User: The target is a bacterial DUF6915 domain-containing protein: MKSWHHCKSSVRHFGGIEEDYIKIHQWFDRTKDHYADIRHRALRHHTLGIKQCEDKFGEVICNADNKWVPVRSIAEQHIREDIGFIPSVQDWLKEMKPAKWMVSTRKNILKTKKLM

The starting binder is an antibody Fv: VH: EVQLVQSGAELKKPGESLKISCKASGYSFTDYFIVWVRQMPGEGLEWMGSINPYYSIARYSLSFEGRVTFSVDKSTTTAYLQWSSLKVSDSAIYYCARFPIYLRLGDDDFPWGQGTLVTVSS VL: DIVMTQSPSSLSASVGDRVTITCRASQSVGFFLNWYQQKPGKAPKVLIYAASNLQSGIPSRFSGSGSGSHFTLTISSLQPEDFATYYCQEYTRLPNATFGQGTKVEIK

Structure prediction before any mutation:
């Protein structure tokens, strides 16, 4: 399992044991459940994903060695191991072409009023 | 609702063993430390140590190491504090509390049990 | 080991007063510090955690500040229900967490 390899690496970097880190690494990798190719990483493998990880798991965790480990450090390690650097949301969006349906239009607003 | 419910008051003699309980409910028991705190009559709070319920690994503050034992039963979501041989100086109120493993700035809490009075007298 | 020293040990104040309690650590504890309130015959409850975070359900007249080795708990307008003993507690390395000796607040 990919999450398990990240957990072994977290132990080497921060101490503790693999189970300290499994929920965080699985959270990054669970986007695979929604999109089967490597682009599933666009959903969480970025600087905003790190903040979302902190929102979900807090800012620090206490590991089995009774050390407080920053969740940001664990998240950054995960992303660097998968991608080689920490992309921004903008880095991911550069690979996506803008489309007309991505913006609000008068037509969309009128459709919503009609349904309401 | 998170609740920590401790066992009732104990009246003991020196040299007797004792095991008191802290039943946790309303949360995932293995996701948080259980901690133990002593308060001697008329005194302040003393941190005794913690147990990680997932690993059943207890850590004791220096003054309590070798004097007490922490344990957990995951199936009953219950933590235990135990003495093998009580002393009169063990007379105190003992609290259990839940302490975060994942500290969330802005949305965390620290529930406490109601305390267990232990009286050790000849 | 970290020694936590509270000041003052006790104080008397009137309803409406601003009350400040300080806590000093013998070495830096970062932001890993909680403030607790304990009323007679009751378990402690947290007021402030991680130096400055107000616990949900605690009145906004309570605030915490500081980091490193010097921390304050402030009650901006003391109320009759605030008479209690207050404790700071550092937790930089469990199990070596340490409480301060306490500050008793009496209402005149």
């Amino acid at each position: 399992m990919k999450s398990w390899h990240h957990c072994k690496s977290s132990v080497r970097h921060f101490g503790g044991i693999e189970e300290d880190y499994i929920k965080i690494h699985q959270w990054f990798d669970r986007t695979k459940d929604h999109y089967a190719d490597i682009r599933h990483r666009a959903l969480r493998h970025h600087t905003l994903g790190i903040k979302q990880c902190e929102d979900k798991f807090g800012e620090v965790i206490c590991n089995a060695d009774n050390k407080w480990v920053p969740v940001r450090s664990i998240a950054e390690q995960h992303i660097r191991e998968d991608i080689g650097f920490i992309p921004s949301v903008q880095d991911w969006l550069k690979e996506m072409k803008p489309a007309k349906w991505m913006v609000s239009t008068r037509k969309n607003i009128l459709k919503t009023k009609k349904l309401m | 609702e998170v609740q920590l419910v401790q066992s009732g008051a104990e009246l003991k003699k020196p040299g007797e063993s004792l095991k008191i309980s802290c039943k946790a409910s309303g949360y995932s028991f293995t996701d948080y430390f259980i901690v133990w705190v002593r308060q001697m009559p008329g005194e302040g709070l003393e941190w005794m140590g913690s147990i990680n319920p997932y690993y059943s690994i207890a850590r004791y503050s220096l003054s309590f190491e070798g004097r007490v034992t922490f344990s957990v039963d995951k199936s009953t979501t219950t933590a235990y504090l135990q003495w093998s041989s009580l002393k009169v100086s063990d007379s105190a109120i003992y609290y259990c509390a839940r302490f975060p493993i994942y500290l969330r700035l802005g949305d965390d809490d620290f529930p406490w049990g109601q305390g267990t009075l232990v009286t050790v007298s000849s | 080991d970290i020694v936590m020293t509270q000041s003052p040990s006790s104080l008397s104040a009137s309803v409406g007063d601003r009350v400040t309690i300080t806590c000093r650590a013998s070495q830096s504890v970062g932001f890993f510090l909680n403030w607790y309130q304990q009323k007679p015959g009751k378990a402690p409850k947290v007021l402030i955690y991680a130096a400055s975070n107000l616990q949900s359900g605690i009145p906004s007249r309570f605030s915490g500040s500081g980091s490193g080795s010097h921390f304050t708990l402030t009650i901006s307008s003391l109320q009759p229900e605030d008479f209690a003993t207050y404790y700071c507690q550092e937790y930089t390395r469990l199990p070596n967490a340490t409480f301060g000796q306490g500050t008793k607040v009496e209402i005149k």

Where do they meet?

Reply: The site centers on target residues E59 to W68, a stretch of strands and loops, and extends to I17, E19, D20, K23 and K56 to G58. The antibody's CDR-H3 pairs with the target backbone, while VL covers W68. Binder residues carry a VH or VL label, and numbering is sequential along each chain. All structures and outcomes here come from computation, not measurement.

User: What does VH I101F do?

Reply: VH I101, in CDR-H3, shares a backbone hydrogen bond with target C62. With phenylalanine, predicted affinity falls, so the starting design remains the reference. The variant cannot be placed reliably; perhaps the ring crowds the paired backbones.

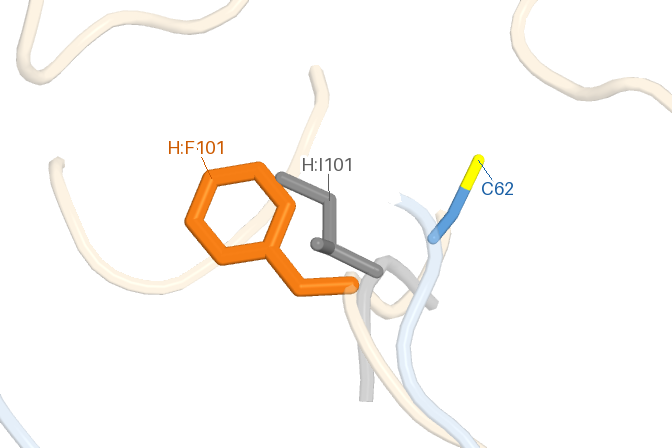
VH I101F beside target C62, with the old side chain gray, the new one orange and target residues blue. The close-ups each come from a single predicted structure, whose polar contacts are dashed; the text follows the consensus of the predictions, so the two can differ.

User: And VL P95N?

Reply: This CDR-L3 proline only grazes target N66. The substitution is predicted to boost binding and joins the reference. Asparagine hydrogen-bonds to N66, probably helping through an amide side chain that proline lacks.

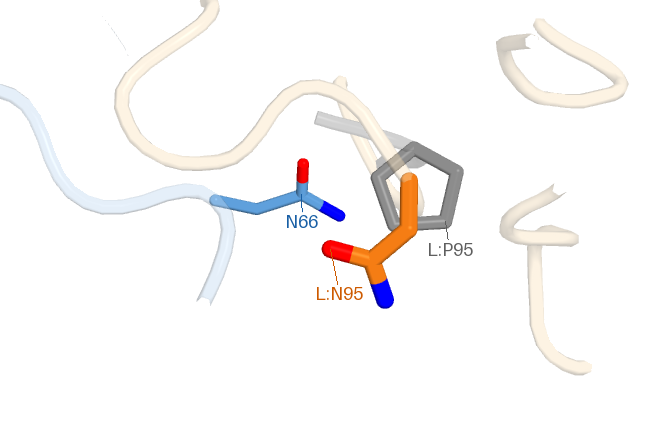
VL P95N beside target N66.

User: What about VH D31W and L105K with VL R93D and N95H?

Reply: VH D31 brushes target K23, and VH L105 rests against E59, bonding to it through its backbone. VL R93 lies against K67 and hydrogen-bonds to the D65 backbone, while VL N95 bonds to N66. This step comes out far behind in the prediction and is dropped. Tryptophan gains packing against K23, but all three hydrogen bonds disappear, which may outweigh removing a positive charge near K67.

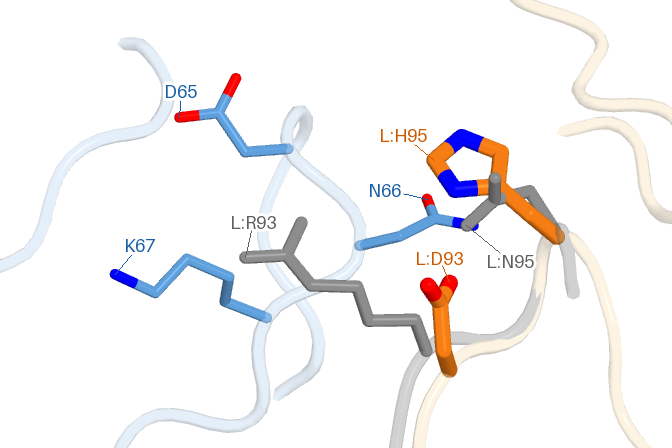
VL R93D and N95H with target D65, N66 and K67.

User: How do VH D31W, F33M and L103Y fare with VL F32W?

Reply: VH D31 skims target K23, VH F33 contacts C62, and VH L103 pairs with the E59 and V60 backbone. VH L103 and VL F32 both cover V60 and W68. The calculation strongly disfavors the set, so the reference stands. No dependable complex emerges. Two enlarged side chains may overcrowd one patch, though no substitution is isolated.

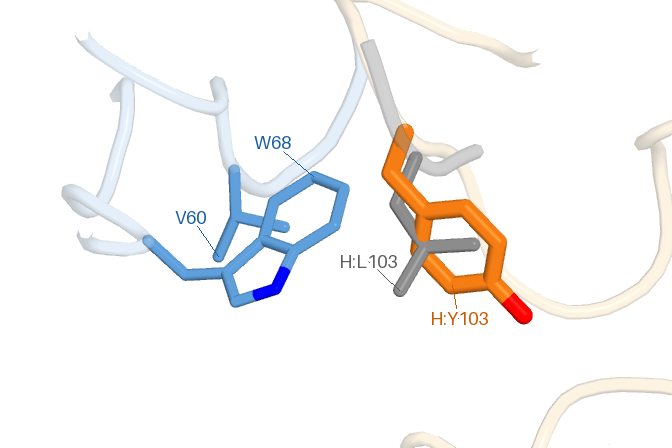
VH L103Y with target V60 and W68.

User: What follows from VH D107R with VL T92L?

Reply: VH D107, in CDR-H3, has no consistent contact, and VL T92 lightly touches target N66 and W68. Predicted affinity rises, and both substitutions are kept. Arginine hydrogen-bonds to the D55 backbone, leucine keeps the light contacts, and VH F99 now meets W68. Arginine's reach or the added packing could explain the gain.

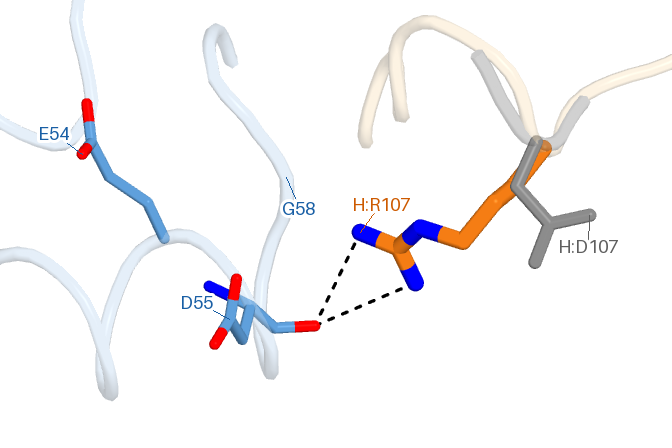
VH D107R with target E54, D55 and G58.

User: And VH Y102I with VL R93H?

Reply: VH Y102 lies across target F57 and I61, and VL R93 against K67. This variant is expected to be a much weaker binder and is set aside. Isoleucine retains only I61, and histidine just brushes N66. Other contacts shift, with VH F99 leaving W68. The broad tyrosine ring may be needed to span both hydrophobic residues, but either substitution could contribute.

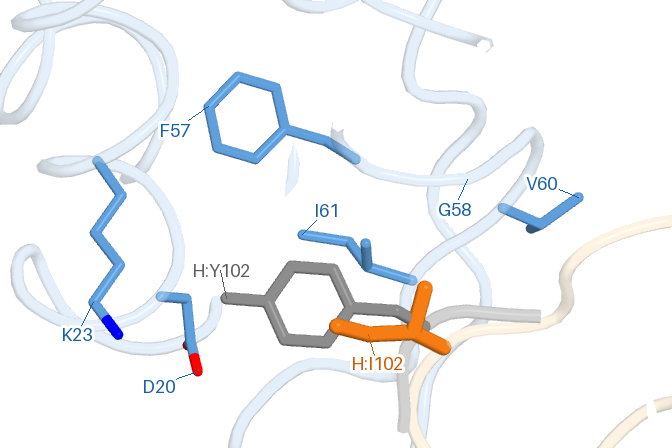
VH Y102I with target residues including F57 and I61.

User: What does VH L105F do alone?

Reply: The CDR-H3 leucine contacts target E59 and bonds to it through its backbone. Predicted affinity is about unchanged, and the reference keeps leucine. Phenylalanine makes the same contacts, suggesting that the ring adds little.

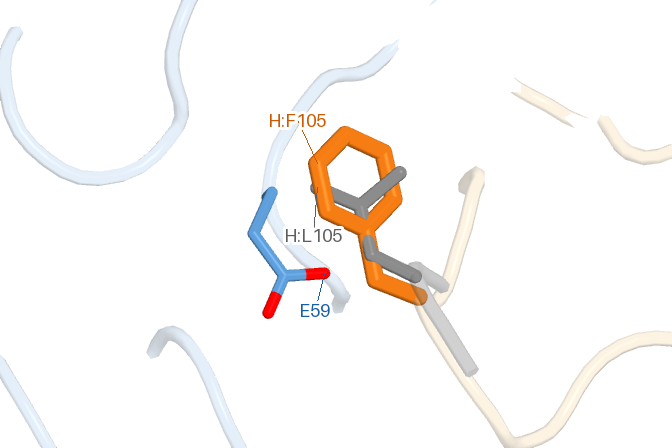
VH L105F beside target E59.

User: What about VL F31D and F32I?

Reply: In CDR-L1, VL F31 grazes target V60, while VL F32 covers V60 and W68. The pair is predicted to diminish binding sharply and is not kept. Its placement is uncertain. Losing two rings and adding a charge plausibly suits this hydrophobic patch poorly.

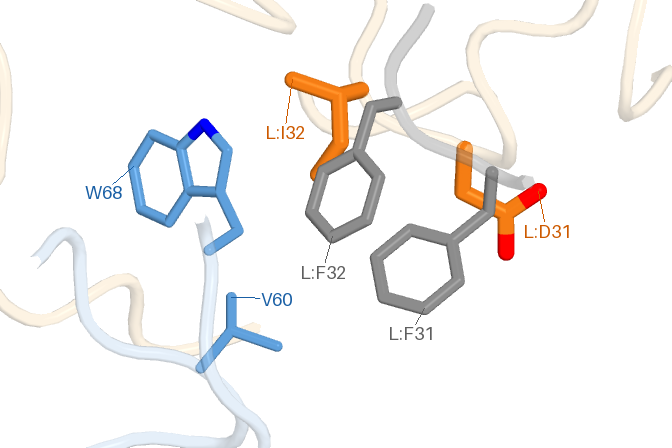
VL F31D and F32I with target V60 and W68.

User: And VH I101T?

Reply: The isoleucine makes the backbone hydrogen bond to target C62. Predicted affinity falls steeply, so isoleucine stays. Threonine preserves that bond, leaving the loss unexplained by contacts. Taken with phenylalanine, it suggests a preference for a medium-sized, nonpolar side chain.

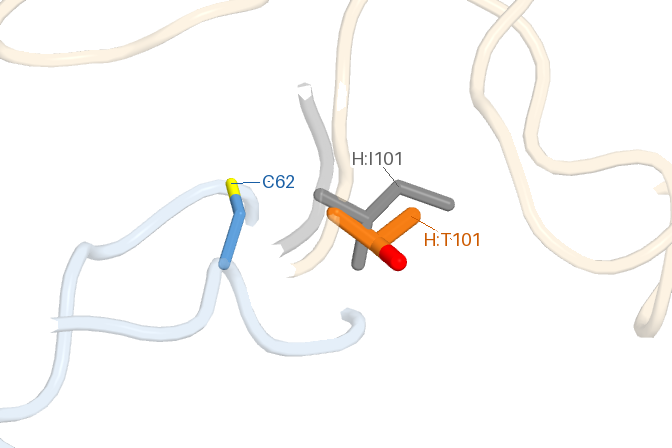
VH I101T beside target C62.

User: What happens with VH F99I, R104L, L105F and R107P?

Reply: In that order, these CDR-H3 residues contact target W68, K56 and G58, E59, and D55, with both arginines bonding to backbone. The set is heavily disfavored by the calculation and discarded. No reliable arrangement is found. Leucine and proline cannot replace arginine's side-chain hydrogen bonds, and proline may distort the loop.

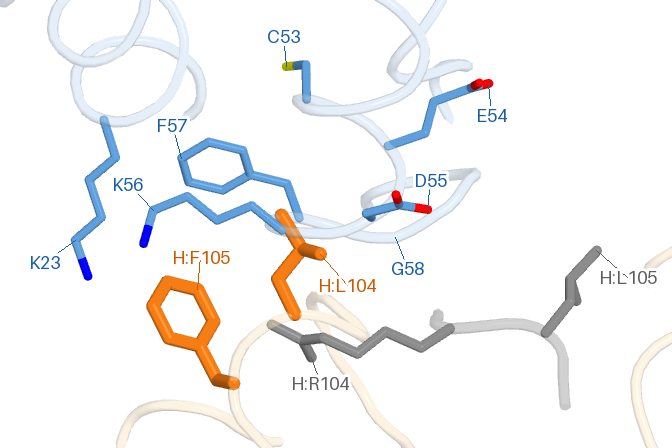
VH R104L and L105F, overlaid on the earlier design's pose, with target residues including D55, K56 and G58.

User: How does VL F32I fare by itself?

Reply: The phenylalanine spans target V60 and W68. Isoleucine comes out behind in the prediction and is not adopted. It holds only W68, while VL F31 takes up V60. VH F99 loses its packing with W68, and VL N95 with N66, so the cost may come from unsettling neighbors.

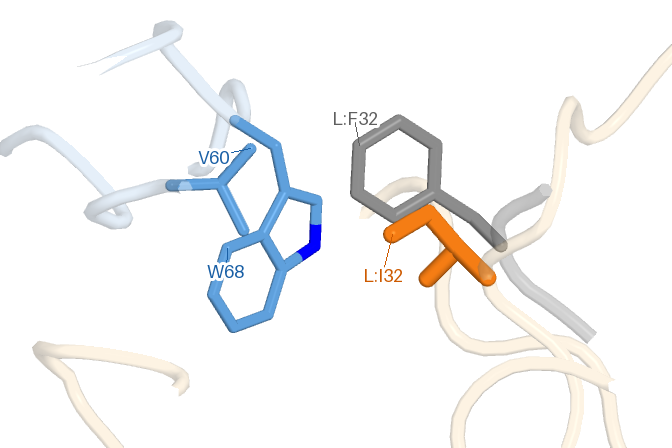
VL F32I with target V60 and W68.

User: And VH P100L with VL Y91I?

Reply: VH P100 skims target W68, while VL Y91 lies against W68 and bonds to it through its own backbone. A far weaker binder is expected, leaving the reference unchanged. The modelled complex is too uncertain to assign contacts. Lost aromatic packing or a reshaped CDR-H3 could be responsible.

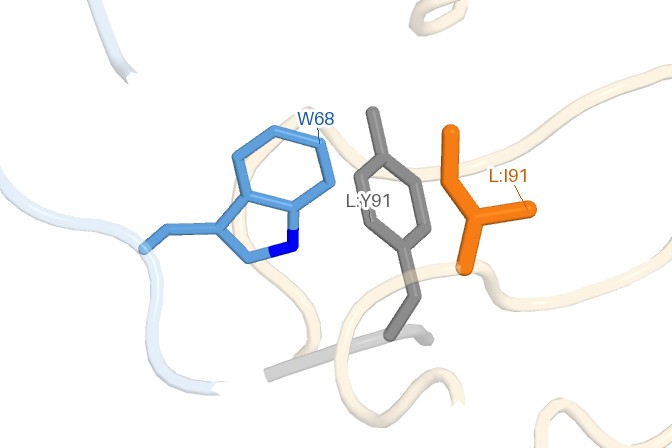
VL Y91I beside target W68.

User: What about VH Y54G, L105F and D108N with VL F32L?

Reply: VH Y54 and D108 lack stable target contacts, VH L105 meets E59, and VL F32 covers V60 and W68. This step is favored by the calculation and becomes the reference. VH G54 and N108 still make no steady contact, and VH F105 holds E59. VL L32 keeps W68, VL F31 takes V60, and the VL N95 backbone gains a bond to N66.

Leucine may fit where isoleucine does not, since VH F99 stays on W68. The glycine and asparagine could also act indirectly, so no single substitution earns the credit.

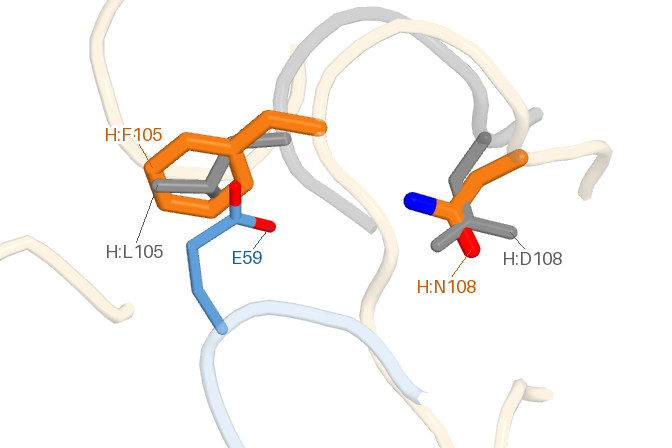
VH L105F and D108N with target E59.

User: What do VH R59K and L103W do?

Reply: VH R59, in CDR-H2, bonds to the target A64 backbone, forms a salt bridge with D65 and contacts N66. VH L103 pairs with E59 and V60, its side chain against V60. Predicted affinity falls a long way, and neither is kept. Tryptophan preserves the pairing and adds W68, but lysine merely brushes A64 and N66. VH Y55 also loses a bond to D20, and VL F31 leaves V60. Charge alone may not replace arginine's forked hydrogen-bonding group, and tryptophan may displace neighbors.

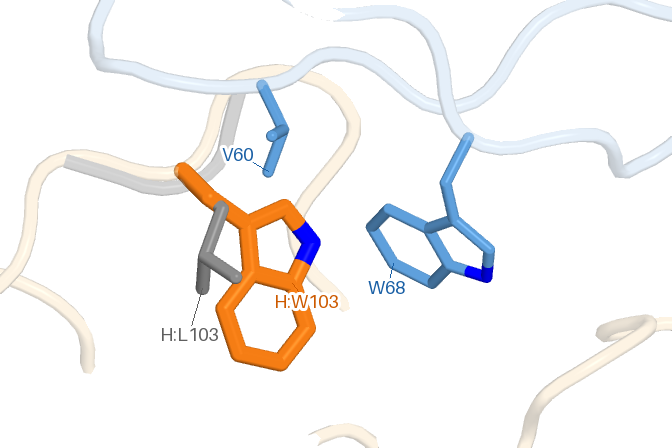
VH L103W with target V60 and W68.

User: And VH Y55H and R59V with VL R93K and L94A?

Reply: VH Y55 contacts target I17 and hydrogen-bonds to E19 and D20, while VH R59 holds A64 to N66. VL R93 meets K67, and VL L94 contacts C62 and pairs with the N66 backbone. The prediction puts this variant far behind, and it is dropped. Histidine keeps only I17 and valine only N66, while both VL replacements just graze N66. The lost hydrogen bonds and salt bridge are a likely cause.

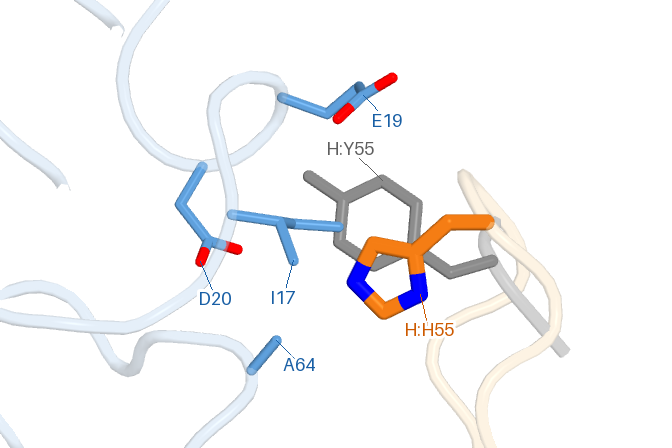
VH Y55H with target I17, E19, D20 and A64.

User: Which design leads overall?

Reply: The leading design is: VH: EVQLVQSGAELKKPGESLKISCKASGYSFTDYFIVWVRQMPGEGLEWMGSINPGYSIARYSLSFEGRVTFSVDKSTTTAYLQWSSLKVSDSAIYYCARFPIYLRFGRNDFPWGQGTLVTVSS VL: DIVMTQSPSSLSASVGDRVTITCRASQSVGFLLNWYQQKPGKAPKVLIYAASNLQSGIPSRFSGSGSGSHFTLTISSLQPEDFATYYCQEYLRLNNATFGQGTKVEIK

It carries VH Y54G, L105F, D107R and D108N with VL F32L, T92L and P95N. It is expected to be a much stronger binder than the start, and its interface is confidently predicted, although the VH R107 bond to D55 is no longer evident.

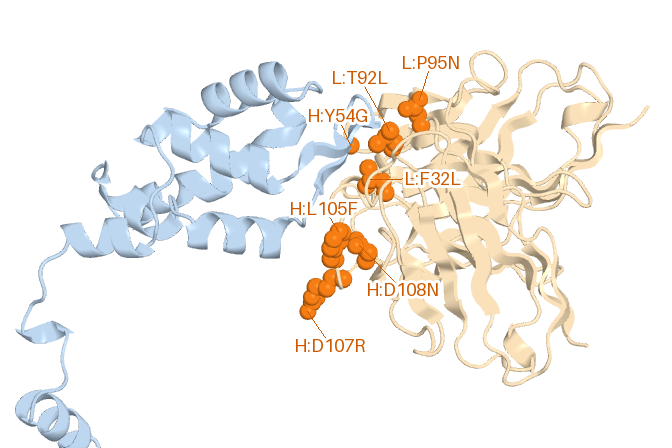
The final complex, with the target pale blue, the binder pale orange and changed side chains as orange spheres.

User: What does this target want from a binder?

Reply: The predictions favor CDR-H3 backbone pairing with target E59, V60 and C62, with isoleucine at VH 101 and either leucine or phenylalanine at VH 105. They also favor asparagine at VL 95, hydrogen-bonding to N66.

The remaining preferences rest mostly on grouped substitutions and are less certain. Target F57, V60, I61 and W68 suit hydrophobic cover: rings at VH 99, VH 102, VL 31 and VL 91, and leucine at VH 103 and, in the final combination, VL 32. The polar edges suit tyrosine at VH 55 and arginine at VH 59 and 104.

The calculations argue against phenylalanine or threonine at VH 101, isoleucine at VL 32, larger rings over V60 and W68, and shortening the side chains that reach D20 and A64 to K67.